A binder for this site on a Sel1 repeat-containing protein from Sphaerotilaceae faces a mixed chemical problem. The largely helical surface sets leucine, valine and aromatic side chains beside charged ones, so a partner must cover nonpolar atoms without stranding charges away from water.

Target: MRPWIALALSTLINLCCWPAAHAAEPVPAGESVAVLQGQADQGDRSARTRLARRYETGEGVPQDVGKAAQLYEQAAHLGDPDAQFALAAMFREGRGVEQDRLFSLVWLRKAATNGHPQARAMVGLPPLVPPPVPPAPAAAASR

Starting design, a 78-residue minibinder: SFFFIPKAPGKMSLPEIYIARKMAKHQLSKTQKALAKAKKSGKASPEEIKKLEDMIIYLQAFIQVLNMKEAEEKAAQA

Predicted structure:
């Protein structure tokens, strides 16, 4: 058995349980809007992205997709690939910003350039770490 | 050379799409070559490099929009 197959199976099991790995130290209100706002004010672009998601979903604050788009844009300009990817989706759908297919693709490609794995796949760039087994999309590519 | 490509307008005819895409692909090729030359020389500033990289990103996105408009227009004519 190749070692990367065992690693891939372990990853699939973790997907079913989807751990909150980004929050290794749970704070009961640690990801509160107030905490996220303070971290974002200190220049933490990842905290600004998480704050934007709270406004986008209405989790912990009343939903405000316009505010979410503003926060994503600020983080995207700081180079946060997750914010760039989220902003691309918002432009594609016209959520919190006027729909704009060109800006959506521009931000998608910037996210890919900055290492966002899904964005890289969507624009056809190779993964930053080669997959252990090449995907087999031969059924789709045979046409 | 500075290149203004406005937001992809609404409806475009197939000839307009083909001309815009040919021009954008030509500019993309030139910009990619300019970036490669700038990186190889080692004399280009980080700002010059970023400007070339951002132009490549924009042109690639613009070409992708034109490809989508072509598919939409061909489907409408079918």
């Amino acid at each position: 058995m190749r070692p990367w197959i065992a690693l891939a199976l372990s990853t699939l099991i973790n997907l079913c349980c989807w751990p909150a790995a980004h929050a290794a130290e749970p704070v009961p209100a640690g990801e509160s809007v107030a905490v996220l706002q303070g971290q974002a004010d200190q220049g933490d672009r990842s905290a600004r992205t998480r704050l934007a998601r709270r406004y986008e979903t209405g989790e912990g604050v009343p939903q405000d997709v316009g505010k979410a788009a503003q926060l994503y844009e600020q983080a995207a300009h700081l180079g946060d690939p997750d914010a760039q990817f989220a902003l691309a989706a918002m432009f594609r759908e016209g959520r919190g910003v006027e729909q704009d297919r060109l800006f959506s693709l521009v931000w998608l490609r910037k996210a890919a350039t900055n290492g966002h794995p899904q964005a890289r796949a969507m624009v056809g760039l190779p993964p930053l770490v080669p997959p252990p087994v090449p995907p087999a999309p031969a059924a789709a590519a045979s046409r | 050379s500075f290149f203004f490509i406005p937001k992809a307008p609404g409806k475009m005819s197939l000839p307009e799409i083909y001309i815009a895409r040919k021009m954008a692909k030509h500019q993309l090729s030139k910009t990619q070559k300019a970036l490669a030359k700038a990186k190889k020389s080692g004399k280009a500033s980080p700002e010059e490099i970023k400007k070339l990289e951002d132009m490549i990103i924009y042109l690639q996105a613009f070409i992708q929009v034109l490809n989508m408009k072509e598919a939409e227009e061909k489907a409408a004519q079918a």

Every structure and outcome here is computed, with predicted interface quality standing in for measured affinity. Substitutions are always in the binder, and each mutant is made from and compared with the current lead, initially the starting design.

Binder loop residue A8 grazes target L102, and E72, in the second helix, forms a salt bridge with target R101. What does A8->T/E72->V do?

Result: Predicted affinity falls, and no reliable binding mode emerges. Valine cannot pair with arginine, a plausible cost, though threonine may contribute.

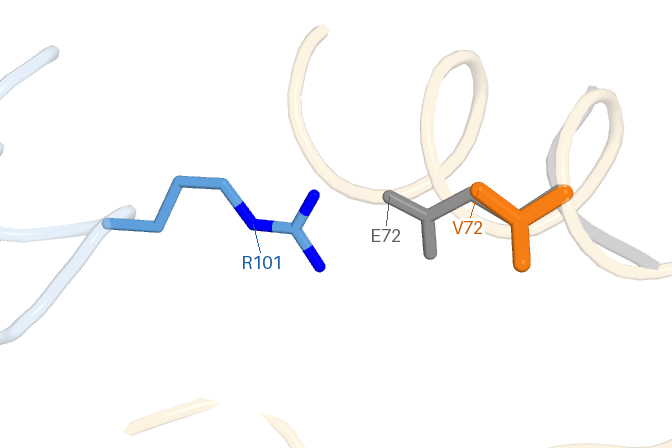
E72->V overlaid on the earlier pose near target R101, with the old side chain gray, the new one orange and target residues blue. Here and below, any dashes link polar atoms that lie close in one sampled model; the text counts only contacts that most of the models share.

Loop residue K7 pairs with target D100, while helical I57 rests against target V106 and K110, and Y58 against target L102. How does K7->Y/I57->S/Y58->R fare?

Result: It scores far below the current lead, with its placement uncertain. Giving up a salt bridge and nonpolar packing together probably costs too much.

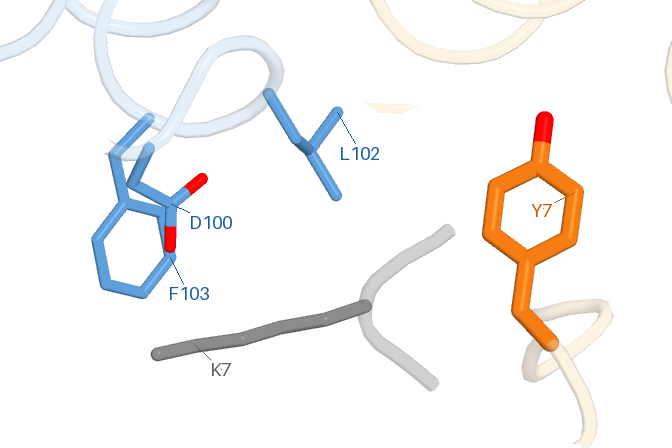
K7->Y overlaid near target D100, L102 and F103.

P6, in the loop, brushes target L102, and helical A61 sits against target L105 and V106. Is P6->L/A61->V a gain or a loss?

Result: Predicted affinity falls sharply, and the complex cannot be modelled reliably. Branched valine may crowd the spot alanine fits, or losing proline may loosen the loop.

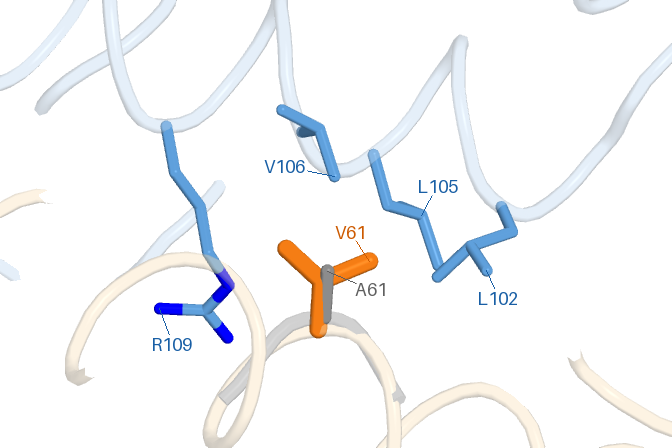
A61->V overlaid near target L102, L105 and V106.

Helical M68 lies against target R101. What follows from M68->G?

Result: The mutant scores below the current lead and has no dependable pose. Glycine removes the side chain and favors helices poorly, so packing, helix stability or both may suffer.

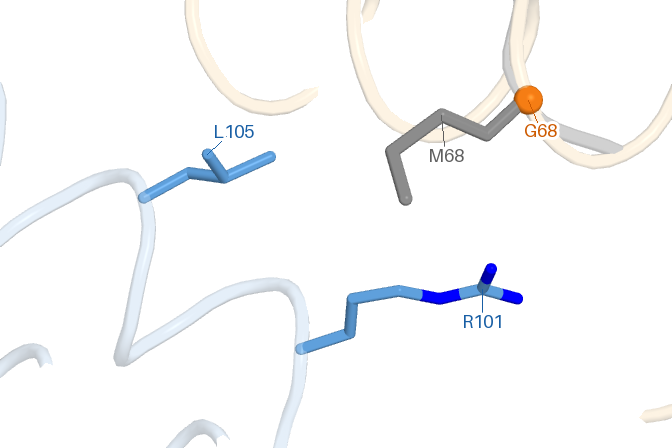
M68->G overlaid near target R101 and L105.

With P6 skimming target L102 and I57 covering target V106 and K110, where does P6->Y/I57->H land?

Result: It lands far below the current lead, without a trustworthy placement. Polar histidine may cover valine poorly, though the proline change could also be responsible.

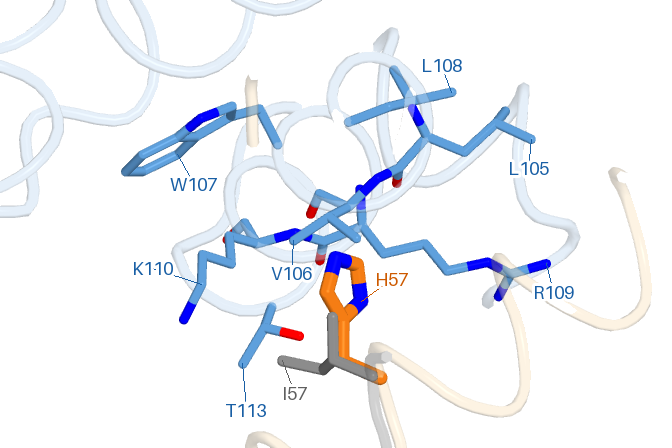
I57->H overlaid near target V106, R109 and K110.

K7, helical D54 and E72 form salt bridges with target D100, K110 and R101, respectively. What happens with K7->M/D54->Y/E72->D?

Result: Predicted affinity falls, and the binding mode is unresolved. Methionine and tyrosine lack the charges those pairings need, and aspartate has less reach than glutamate, so any of them could matter.

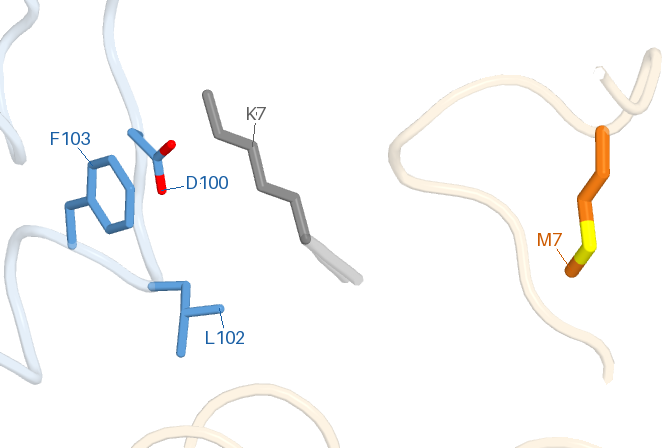
K7->M overlaid near target D100, L102 and F103.

A8 makes only glancing contact with target L102. What does A8->S do?

Result: Predicted affinity rises, and this mutant becomes the current lead. In a shifted pose, S8 hydrogen-bonds to target D100 and the backbone of target L102. A small hydroxyl-bearing side chain appears to anchor the loop where a methyl group could not.

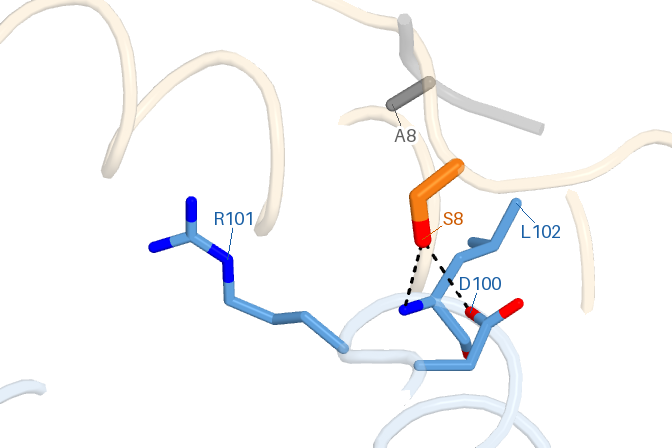
A8->S near target D100, R101 and L102, with the old binder overlaid on the new pose.

Helical Q64 leans on target L105 and hydrogen-bonds to target R109. How does Q64->E compare?

Result: It scores about level with the current lead and is not kept. The binder repositions, E64 forms a salt bridge with target R109, and binder Q60 gains a hydrogen bond to that arginine. Losing the leucine contact may offset these gains.

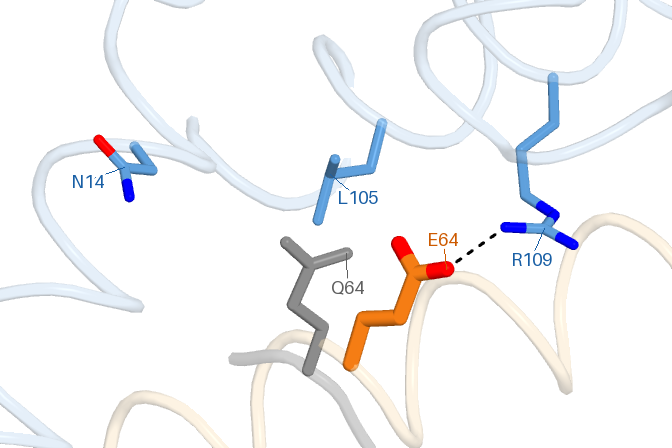
Q64->E near target L105 and R109.

Loop residue I5 contacts target F103, and helical V65 now contacts target R101 and L102. What comes of I5->V/V65->I?

Result: Predicted affinity falls. The pose moves, and V5 hardly reaches target F103, while I65 adds contact with target L105. The larger residue at 65 may nudge the helix out of place, but the effects cannot be separated.

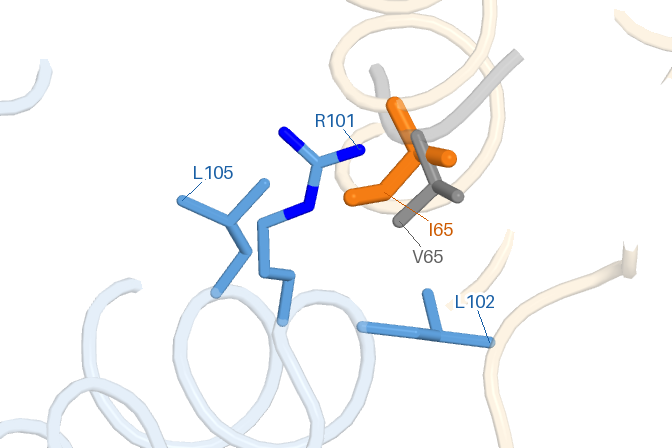
V65->I near target R101, L102 and L105.

I5 meets target F103, A61 meets target L105 and V106, and Q64 meets target L105 and R109. How does I5->L/A61->R/Q64->E score?

Result: It scores far below the current lead, and no convincing complex is found. Since Q64->E alone is neutral, suspicion falls on R61, which puts bulk and charge against a nonpolar patch.

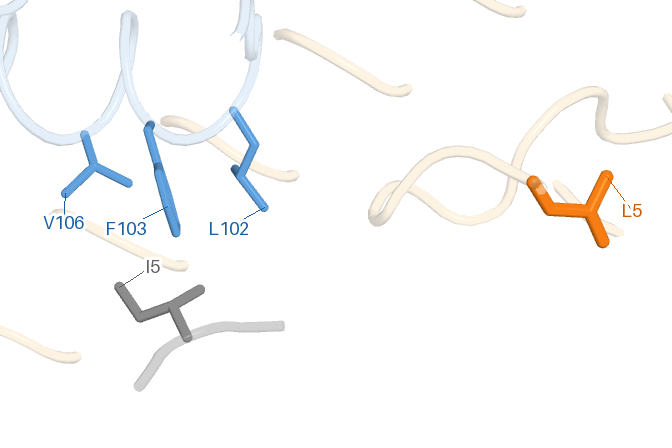
I5->L overlaid near target L102, F103 and V106.

Neither F3 in the loop nor I19 in the first helix touches the target consistently, while I5 contacts target F103. What is the effect of F3->H/I5->L/I19->H?

Result: The mutant scores above the current lead and replaces it. The pose changes, yet none of the new residues holds a lasting target contact, so the contacts do not explain the gain.

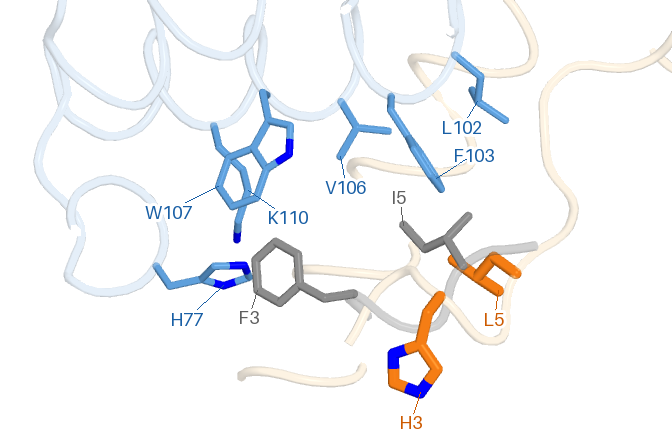
I5->L and F3->H near target F103, V106 and W107.

In the second helix, K50 lies near the like charge of target K110, and K69 now has no regular target partner. What does K50->E/K69->D bring?

Result: Predicted affinity rises, and both substitutions are carried forward. As the binder resettles, D69 forms a salt bridge with target R101, while E50 makes no stable contact. The new pairing and relief of lysine–lysine repulsion may both help.

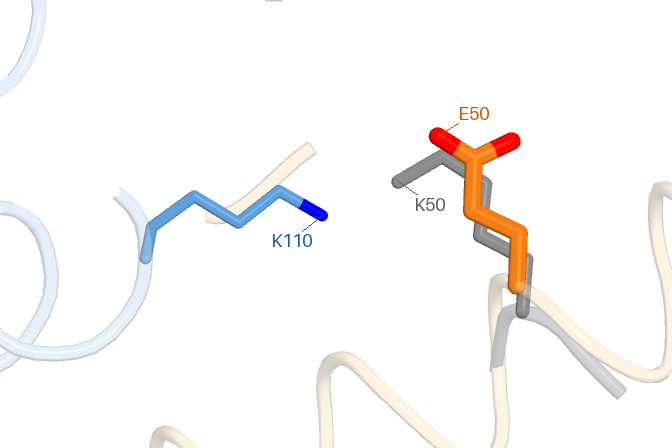
K50->E near target K110.

S8 hydrogen-bonds to target D100 and the target L102 backbone, and helical Q60 lies along target R109. Which way does S8->I/Q60->N go?

Result: Predicted affinity falls steeply. In an altered pose, I8 rests on target L102, N60 still meets target R109, and binder M68 reaches target L15. Losing serine's hydrogen bonds is the likeliest cause, given their apparent benefit earlier.

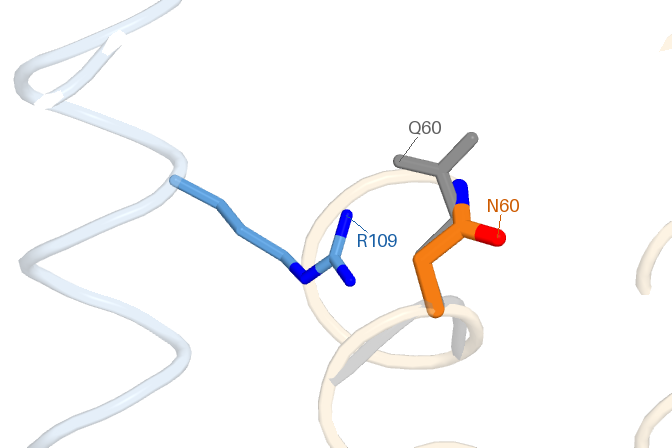
Q60->N near target R109, with the old binder overlaid on the new pose.

P6 lightly touches target L102 and F103, and M68 lies against target R101. How does P6->A/M68->Y perform?

Result: It scores far below the current lead. A6 grazes only target L102, and Y68 contacts target L12 and R101, while binder E72 loses its salt bridge in the shifted pose. The bulky ring may disturb that pairing, although proline's removal could also hurt.

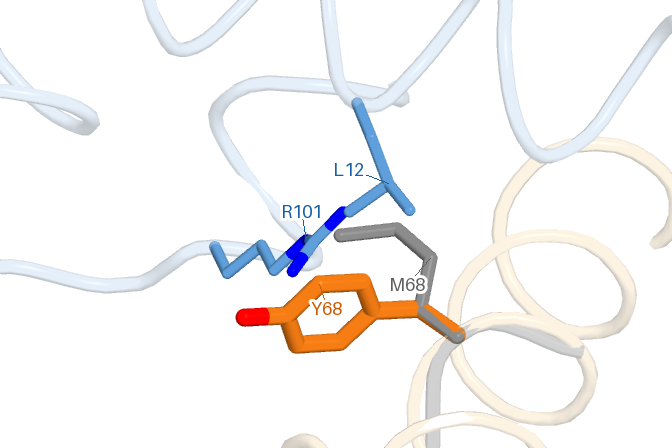
M68->Y near target L12 and R101, with the old binder overlaid on the new pose.

Q64 engages target L105 and R109, and E72 pairs with target R101. What about Q64->Y/E72->Q?

Result: A large fall in predicted affinity comes with an uncertain pose. Glutamine cannot form a salt bridge, and tyrosine may fit poorly between the target's leucine and arginine.

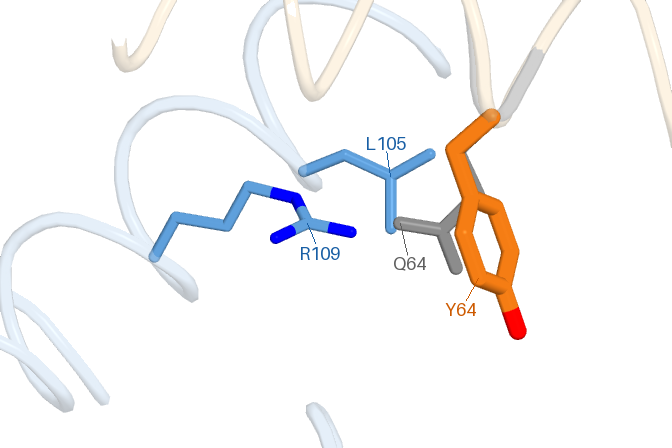
Q64->Y overlaid near target L105 and R109.

F4 in the loop and K51 and A71 in the second helix all lack persistent target contacts. What does F4->H/K51->R/A71->E do?

Result: Predicted affinity rises, making this the current lead. The new residues also lack persistent contacts, leaving the gain unexplained at the interface.

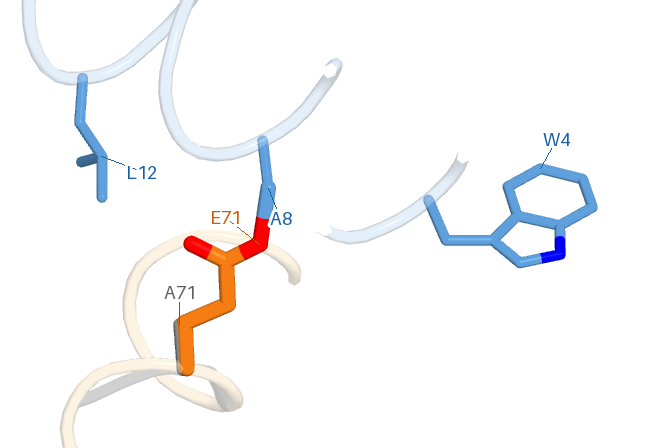
A71->E near target W4, A8 and L12, with the old binder overlaid on the new pose.

E50 just grazes target K110, D54 forms a salt bridge with it, and Q64 engages target L105 and R109. How does E50->F/D54->S/Q64->D fare?

Result: It scores far below the current lead. D64 pairs with target R109, but F50 and S54 only skim target K110. The pose shifts, and the loop loses K7's contact with target F103 and S8's backbone hydrogen bond to target D100. Removing the acids near the lysine probably contributes, as may the shorter side chain at 64.

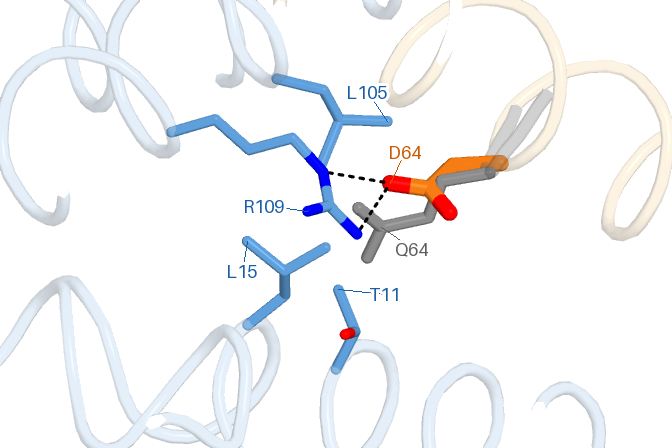
Q64->D near target L105 and R109.

The best design overall carries F3->H/F4->H/I5->L/A8->S/I19->H/K50->E/K51->R/K69->D/A71->E. It scores far above the starting design, and its interface is predicted with confidence.

Final design: SFHHLPKSPGKMSLPEIYHARKMAKHQLSKTQKALAKAKKSGKASPEEIERLEDMIIYLQAFIQVLNMDEEEEKAAQA

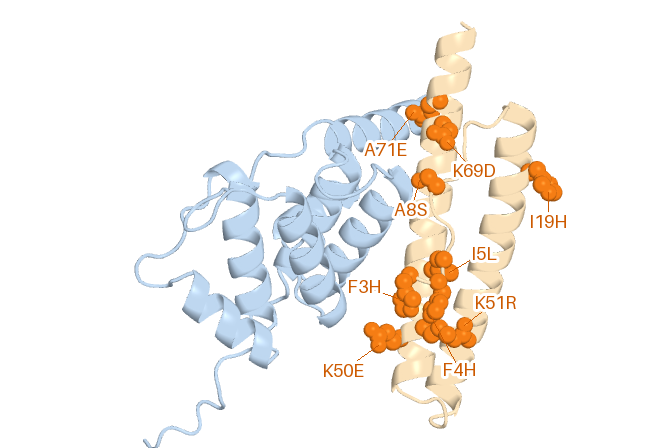
The final complex, with the target pale blue, the binder pale orange and side chains that differ from the start as orange spheres.

The predictions favor a close-fitting nonpolar center. Binder I57, Y58, A61, F62 and V65 together cover target L102, L105 and V106, with small alanine retained at 61. From the loop, F2 lies against target V106, W107 and K110, and K7 against target F103.

Around that center, they favor matched polar partners: D54 for target K110, D69 and E72 for target R101, and glutamines at 60 and 64 along target R109, where glutamate at 64 does about as well. The best-isolated gain is serine at 8, which hydrogen-bonds to target D100 and the target L102 backbone.

The predictions argue against glycine at 68. Less firmly, because these changes come in combinations, they disfavor larger residues at 61, polar ones at 57, branched ones at 8, replacing P6, removing the acid at 54 or 72, and placing a positive charge close to target K110.